# Shaping a minibinder for a Pseudomonas DUF7668 protein

How can a small binder cover a surface where greasy side chains lie among charges and backbone polar groups? Burying hydrocarbon is generally favorable, but a polar group stripped of water needs a new partner. This is the problem that a DUF7668 domain-containing protein from Pseudomonas poses for our 68-residue, two-helix minibinder.

Target sequence: MHVEHKLITKKLHDITDLLASADYESLSNMCNGVRLNTEEIEHAIEEYGETLIPVPWSELTSAIIVEIINSIPKAWSVTCPLWSKAEGKSDLTLELTIIATPSGELTVELDNIHVL

Starting binder: NIEETLEYIYEKFMNMLEELEEKVRRRRKKEGGEGVEEELEEVRKRVYEAMFRMFYKYNYYYINRMLQ

A model of the two together, with the target as the first chain:
Amino acid sequence: MHVEHKLITKKLHDITDLLASADYESLSNMCNGVRLNTEEIEHAIEEYGETLIPVPWSELTSAIIVEIINSIPKAWSVTCPLWSKAEGKSDLTLELTIIATPSGELTVELDNIHVL
Amino acid sequence: NIEETLEYIYEKFMNMLEELEEKVRRRRKKEGGEGVEEELEEVRKRVYEAMFRMFYKYNYYYINRMLQ
């Protein structure tokens, strides 16, 4: 349990870092593209108009992370507020699914990004 | 169990809603207070929609993908 949560939190932090640095190529490499591709995410962030910063490690515990019931492979639904330089914790919210591959490696589906 | 998970999701989204509502009220109060109720209603709708997307994903998402 602790190991899976730490791995998921690390993956989430890495994703928020890539968004803050606008490294959509690296983000695309870790995402499967089943739902949103990274171009769609980039466009939404540009429309939002504020400069993103990494989500602080201490705030990742406030992300909503739920293991999906009876999923094969194991998967987790995640809802995480993003941070901006101007506001800190913002109303721009990332929704994604983290999926464990058979090897135990984590992959990502980018589900949604919305102002709440 | 399932009920505990659904309660957890509800509680987390309601906490998020409270924070967002507080931000809206403070900002609108600084701007004279006009339109606050309309904006609060919009935020509530969006937060409820996000919560129900997670409810749906938790209960049905993988089942639907597996039923092919």
């Amino acid at each position: 349990m602790h190991v899976e949560h730490k791995l998921i939190t690390k993956k989430l932090h890495d994703i928020t870092d890539l968004l803050a640095s606008a490294d959509y190529e690296s983000l695309s490499n870790m995402c499967n593209g089943v739902r949103l591709n990274t171009e769609e995410i980039e466009h939404a962030i540009e429309e939002y108009g504020e400069t993103l910063i990494p989500v602080p490690w201490s705030e990742l515990t406030s992300a909503i992370i739920v293991e999906i019931i009876n999923s094969i492979p194991k998967a987790w639904s995640v809802t995480c507020p993003l941070w901006s330089k101007a506001e800190g914790k913002s109303d721009l919210t990332l929704e994604l699914t983290i999926i464990a591959t058979p090897s135990g490696e984590l992959t990502v589906e980018l589900d949604n990004i919305h102002v709440l | 169990n399932i009920e505990e998970t659904l309660e957890y999701i509800y509680e987390k989204f309601m906490n998020m809603l409270e924070e967002l509502e507080e931000k809206v009220r403070r900002r609108r109060k600084k701007e004279g207070g006009e339109g606050v109720e309309e904006e609060l209603e919009e935020v509530r709708k969006r937060v409820y929609e996000a919560m129900f997307r997670m409810f749906y994903k938790y209960n049905y998402y993988y089942i639907n993908r597996m039923l092919q």

All structures and binding effects here are computed, and none is measured. Replacements are always in the binder, and each variant is compared with its parent, the best design so far.

## Tyrosine 62 to leucine

Problem: Is tyrosine 62 to leucine a gain, a loss or neutral for predicted binding?

Solution: Neutral, so the parent stays. Neither side chain at this helix 2 position holds a steady contact with the target, so there is probably little to lose.

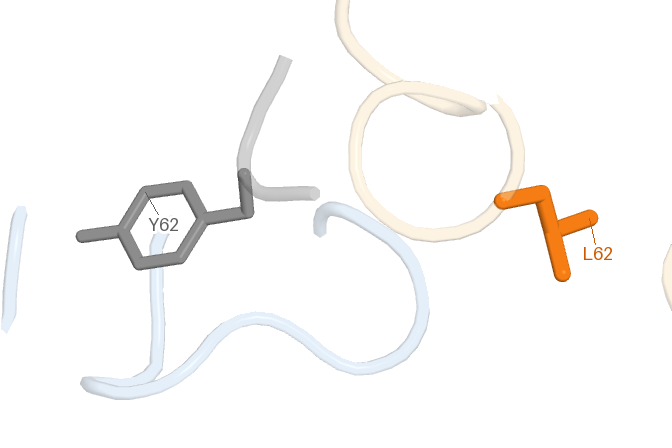
Tyrosine 62 to leucine, with the old binder overlaid on the new pose: old side chains are gray, new ones orange and target residues blue, though none is near enough to appear here. Here and below, any dashes link polar atoms that lie close in one sampled model; the text follows the consensus of the predictions, so the two can differ.

## Methionine 54 to threonine

Problem: Would you expect methionine 54 to threonine to help the binder engage the target?

Solution: No, modelled engagement seems unaffected, and we keep the parent. On helix 2, methionine lies against target Ile64, Val66, Ser77 and Val78. Threonine only grazes target Val66, Ser77 and Thr79, and binder Lys57 loses its contact with target Ile68. These thinner contacts do not explain the tie.

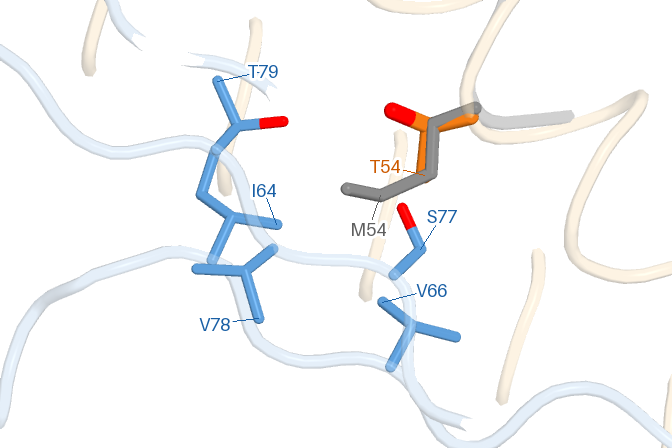
Methionine 54 to threonine, with target Ile64, Val66, Ser77, Val78 and Thr79.

## Tyrosine 62 to proline

Problem: Is tyrosine 62 to proline harmful or helpful to the complex?

Solution: Neither; the prediction is roughly neutral, and the parent stands. Neither residue steadily touches the target. Proline usually disrupts helices, but may be tolerated this close to the chain's end.

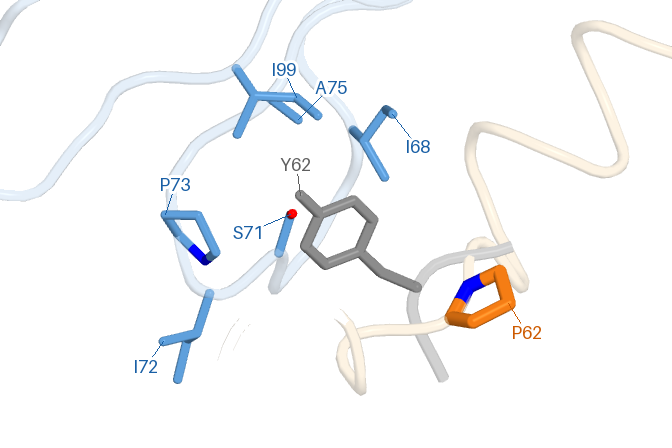
Tyrosine 62 to proline, with target residues including Ile68, Ser71 and Pro73.

## Isoleucine 2 to leucine

Problem: Can the isoleucine 2 to leucine variant out-bind the parent?

Solution: No, it is predicted to fall short, so isoleucine stays. At the start of helix 1, isoleucine rests against target Ile69, whereas leucine finds no lasting partner. Since the two are isomers, shape seems to matter here as well as greasiness.

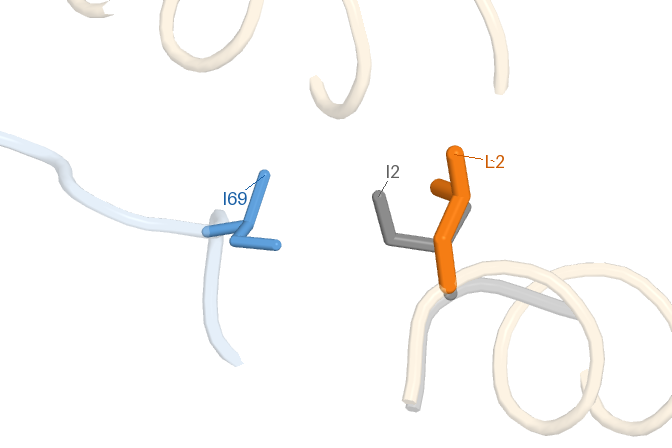
Isoleucine 2 to leucine, with target Ile69.

## Tyrosine 58 to phenylalanine

Problem: Suppose we change tyrosine 58 to phenylalanine. Is binding predicted to drop?

Solution: No, it is predicted to stay level, and the parent remains. This helix 2 tyrosine touches target Val66, Glu67, Ile68 and Ile69, with a backbone-to-backbone hydrogen bond to the last. Phenylalanine keeps only the packing against Val66 and Ile69, which suggests that a ring on these two hydrophobic residues is enough.

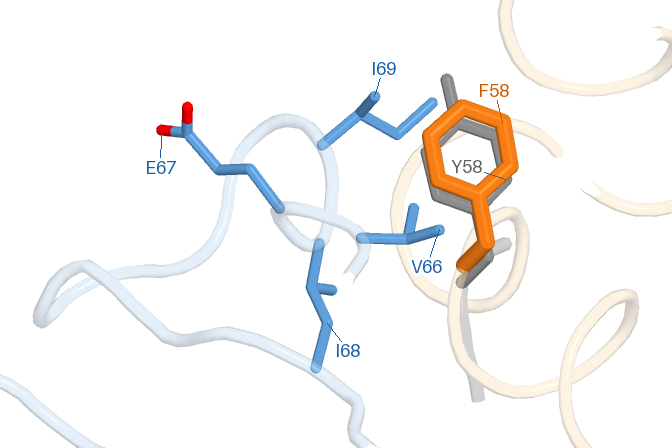
Tyrosine 58 to phenylalanine, with target Val66, Glu67, Ile68 and Ile69.

## Lysine 12 to arginine

Problem: Is binding preserved, improved or reduced after changing lysine 12 to arginine?

Solution: Improved, by prediction, and this variant becomes the parent. On helix 1, lysine simply leans on target Ile64. Arginine keeps that contact and adds hydrogen bonds to the backbone of target Ser62 and Ala63. Its broad guanidinium group carries several donors, which probably lets it bridge neighboring carbonyls.

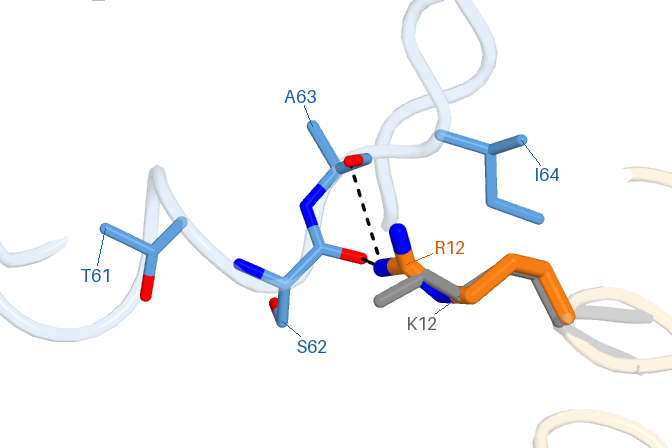
Lysine 12 to arginine, with target Thr61, Ser62, Ala63 and Ile64.

## Lysine 23 to leucine

Problem: How would you label lysine 23 to leucine for binding: gain, loss or neutral?

Solution: A predicted gain, carried forward alongside Arg12. This helix 1 position trades a hydrogen bond to the backbone of target Lys89 for packing against target Ser90 and Asp91. Binder Arg27 gains salt bridges to target Glu87 and Asp91, and binder Val43 regains contact with target Leu116. The benefit may therefore come partly from how other residues settle.

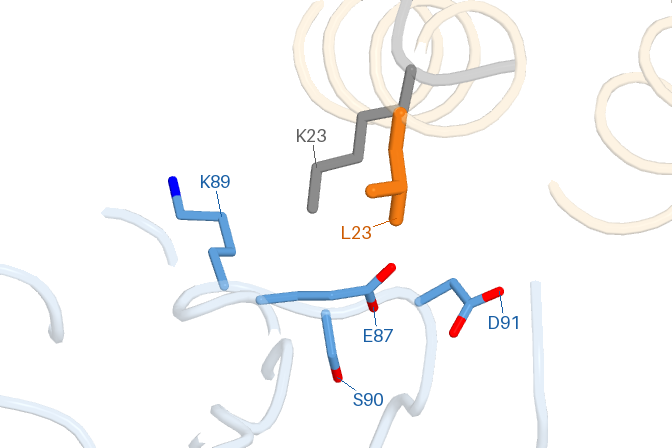
Lysine 23 to leucine, with target Glu87, Lys89, Ser90 and Asp91.

## Arginine 12 to tyrosine

Problem: Would you expect arginine 12 to tyrosine to help the binder engage?

Solution: No, it is expected to hinder engagement, so arginine stays. In this parent, arginine hydrogen-bonds to the backbone of target Thr61, Ser62 and Ala63. Tyrosine bonds only to Ser62, while lying against Ser62, Ala63 and Ile64. Binder Tyr8 and Ile9 gain contact with target Ile64 as binder Met16 loses it. The added packing apparently cannot repay the lost hydrogen bonds.

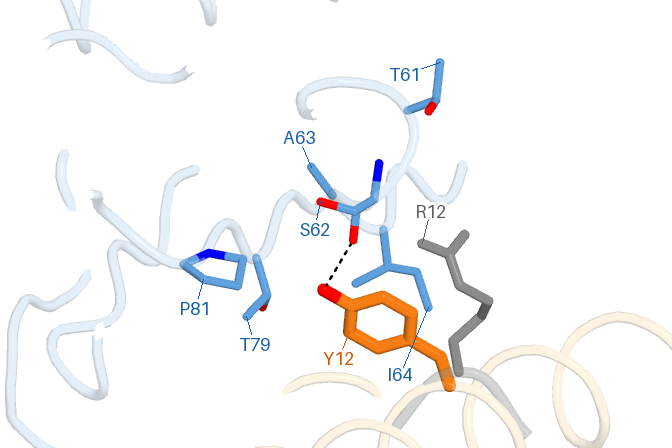
Arginine 12 to tyrosine, with target Thr61 through Ile64, Thr79 and Pro81.

## Phenylalanine 13 to isoleucine, glutamate 19 to serine, arginine 53 to glutamine, isoleucine 63 to proline

Problem: Are these four replacements together harmful or helpful to the complex?

Solution: Very harmful in the prediction, and we keep the parent. The variant cannot be placed reliably on the target. In the parent, binder Phe13 covers target Ile64 and Thr79, binder Glu19 pairs with target Lys89, and binder Arg53 engages target Glu95 and His114. Binder Ile63 has no steady partner, though proline could distort helix 2. Lost packing and salt bridges are plausible causes, but no single replacement can be blamed.

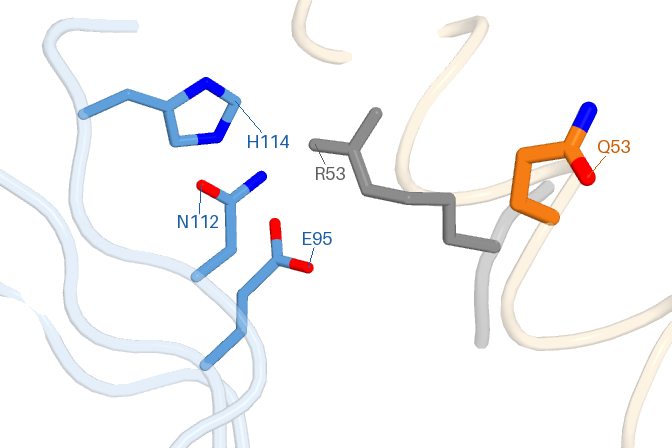
Arginine 53 to glutamine, overlaid on the earlier design's pose, with target Glu95, Asn112 and His114.

## Tyrosine 61 to glycine

Problem: Can the tyrosine 61 to glycine variant bind more tightly than the parent?

Solution: No, it is predicted to tie, and the parent stays. Late in helix 2, tyrosine touches target Ile68 and hydrogen-bonds to target Glu109; glycine does neither. Binder Tyr62 also loses the contact it now has with target Ser71, and binder Arg65 approaches the like-charged target Arg35. The contacts leave this tolerance unexplained.

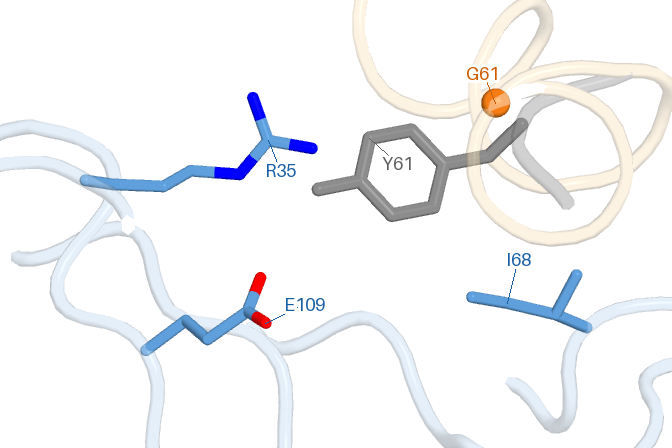
Tyrosine 61 to glycine, with target Arg35, Ile68 and Glu109.

## Glutamate 31 to lysine

Problem: Assume we change glutamate 31 to lysine. Does predicted binding drop?

Solution: No, it is predicted to hold level, leaving the parent in place. Neither residue at this helix 1 position keeps contact with the target, which probably explains why reversing the charge matters little.

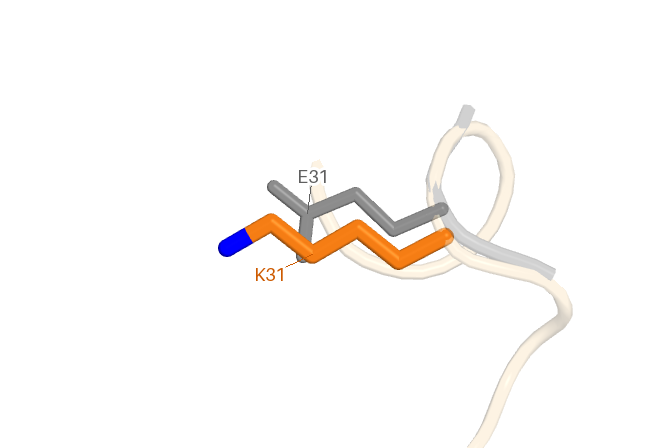
Glutamate 31 to lysine, with no target residue near enough to draw.

## Arginine 53 to methionine, methionine 54 to glycine, tyrosines 61 and 62 to glutamate

Problem: Is binding preserved, improved or reduced following these helix 2 replacements?

Solution: Greatly reduced, by prediction, so the parent stands. No trustworthy bound arrangement emerges. In the parent, these positions supply a salt bridge to target Glu95, hydrogen bonds to target His114 and Glu109, and packing on target residues including Ile64, Val66, Ile68 and Ser71. Losing so much at once may be the cause, and glycine may loosen the helix, but the effects cannot be separated.

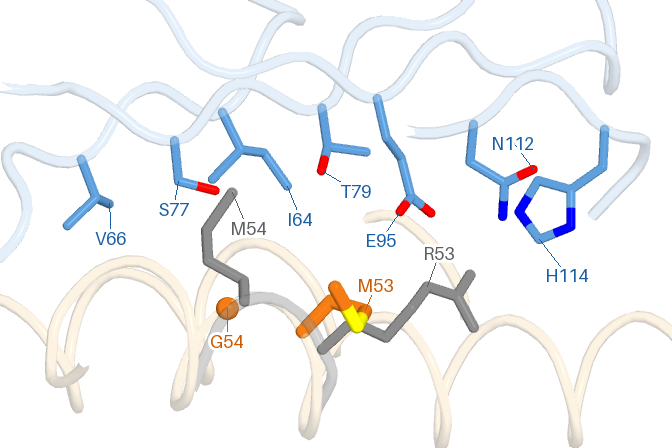
Methionine 54 to glycine and arginine 53 to methionine, overlaid on the earlier design's pose, with target residues including Ile64, Val66, Glu95 and His114.

## Lysine 45 to arginine

Problem: Does lysine 45 to arginine count as a gain, a loss or neutral for binding?

Solution: Neutral in the model, and it is not adopted. This helix 2 position stays positive and has no steady target contact either way, so arginine's extra donors presumably go unused.

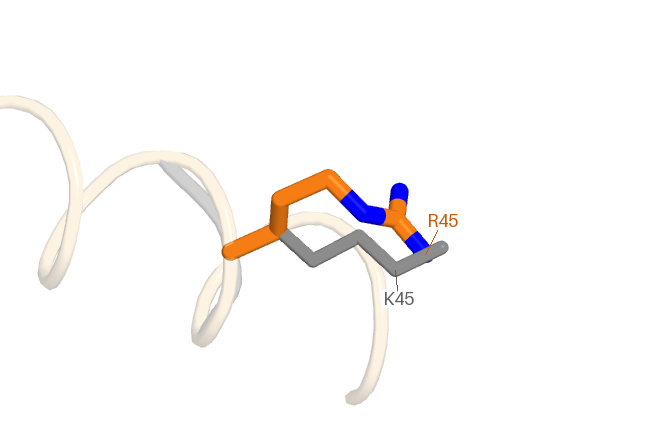
Lysine 45 to arginine, with no target residue close enough to show.

## Lysine 29 to alanine, glutamate 49 to methionine, tyrosine 61 to glycine, isoleucine 63 to leucine

Problem: Would you expect this combination to help engagement?

Solution: No, computed engagement is about the same, and the parent remains. Binder positions 29, on helix 1, and 49 and 63, on helix 2, lack steady partners before and after. Glycine again gives up target Ile68 and Glu109, while binder Tyr62 and Arg65 pick up target Pro73 and Glu109, respectively. The ring at 61 again looks dispensable.

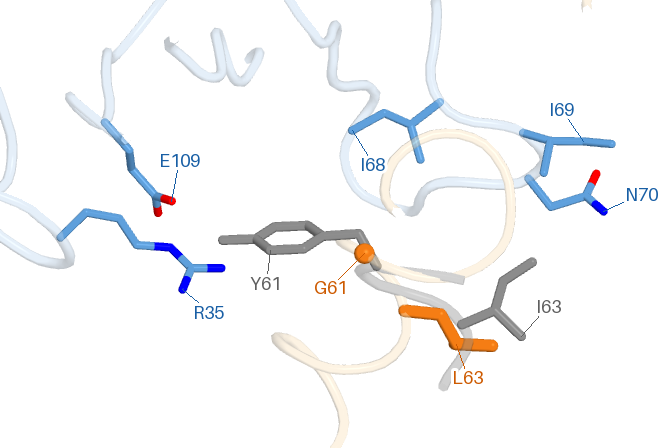
Tyrosine 61 to glycine and isoleucine 63 to leucine, with target Arg35, Ile68, Ile69, Asn70 and Glu109.

## Arginine 12 to leucine, glutamate 19 to isoleucine, leucine 23 to threonine, isoleucine 63 to histidine

Problem: Does this set harm or help the complex?

Solution: It is predicted to harm it severely, and we keep the parent. The binder's placement becomes uncertain. Leucine cannot make arginine's side-chain hydrogen bonds to the target backbone, isoleucine cannot form a salt bridge with target Lys89, and threonine offers less hydrocarbon to target Ser90 and Asp91. Binder position 63 has no steady contact in the parent. A weakened helix 1 face is plausible, though no replacement is isolated.

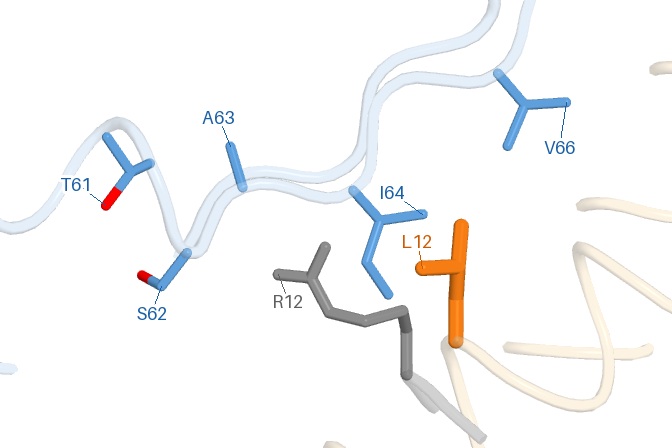
Arginine 12 to leucine, with target Thr61 through Ile64 and Val66.

## Methionine 54 to alanine

Problem: Can the methionine 54 to alanine variant out-bind the parent?

Solution: No, its predicted binding is weaker, so methionine stays. Its packing on target Ile64, Val66, Ser77 and Val78 shrinks to a faint touch on Ser77. Recall that threonine ties, albeit in an earlier parent: it may retain just enough bulk over these strands, where a lone methyl group does not.

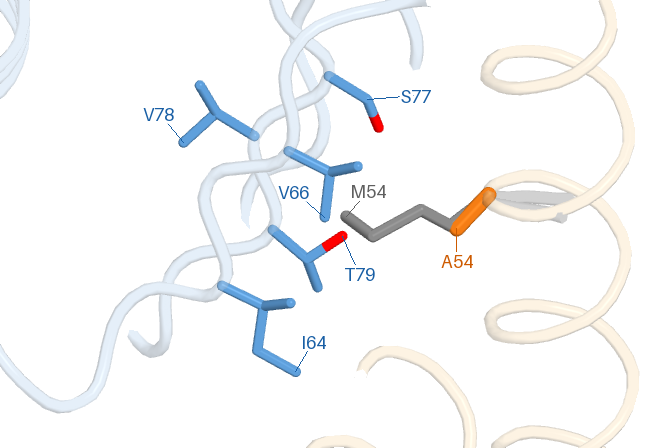
Methionine 54 to alanine, with target Ile64, Val66, Ser77, Val78 and Thr79.

## Glutamate 49 to methionine, alanine 50 to serine, asparagine 59 to leucine, arginine 65 to glutamate

Problem: Assume these four replacements enter helix 2. Is binding predicted to drop?

Solution: No, it is predicted to rise, and all four are kept. Where binder Ala50 touches target Leu116, serine instead hydrogen-bonds to target Glu95. Binder Arg65 has no steady partner in this parent, whereas glutamate hydrogen-bonds to target Asn70. Position 49 still lacks steady contact, and 59 still only brushes target Ile69. Binder Tyr61 gains target Asn70 and Ser71, while binder Tyr62 shifts from target Ser71 to Ile69. New polar pairings and closer loop packing may both contribute, but credit belongs to the group.

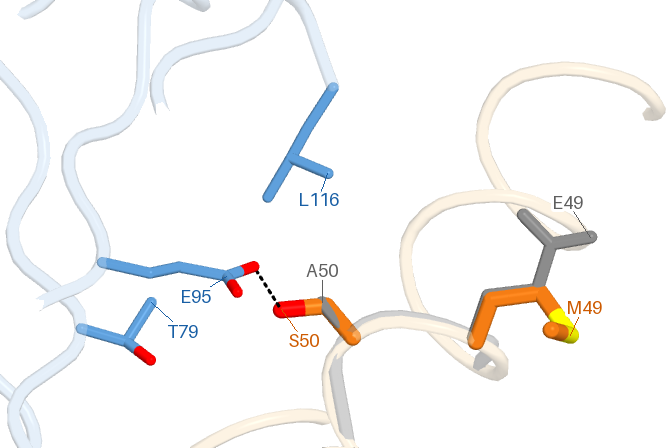
Alanine 50 to serine and glutamate 49 to methionine, with target Thr79, Glu95 and Leu116.

## What this target wants

The best design combines Arg12, Leu23, Met49, Ser50, Leu59 and Glu65. It is predicted to bind far better than the starting binder, with a confidently modelled interface.

Final binder: NIEETLEYIYERFMNMLEELEELVRRRRKKEGGEGVEEELEEVRKRVYMSMFRMFYKYLYYYINEMLQ

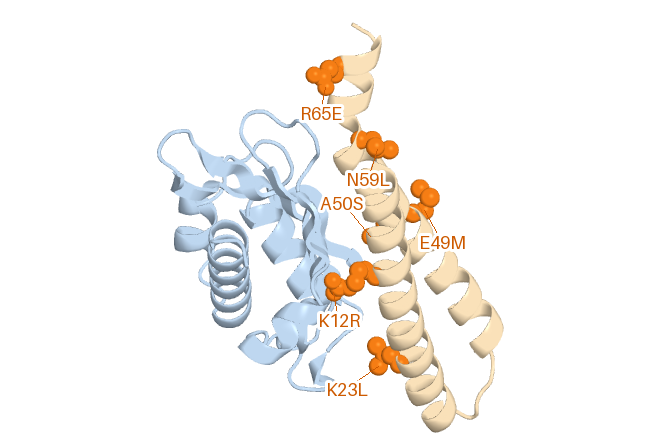
The final complex, with the target pale blue, the binder pale orange and side chains that differ from the start as orange spheres.

The predictions favor a hydrophobic center with well-matched polar groups around it. Binder Tyr8, Ile9, Phe13, Met16 and Met54 cover the patch around target Ile64 and Val66, while binder Leu20, Val43 and Val47 meet target Leu116. Target Ile69 is suited by isoleucine at binder position 2 and either tyrosine or phenylalanine at 58. Position 54 appears to need more bulk than alanine.

Around that center, the predictions favor arginine at 12, donating hydrogen bonds to the target backbone, and leucine at 23, with binder Arg27 reaching target Glu87 and Asp91. Binder Glu19, Arg53 and Lys57 pair with target Lys89, Glu95 and Asp111, respectively, though none is tested alone. Binder Ser50 and Glu65 add hydrogen bonds as part of a favored group.

The models discourage leucine at 2, tyrosine at 12, alanine at 54 and stripping several interface side chains at once. The single replacements tried at 31, 45, 61 and 62 make little predicted difference.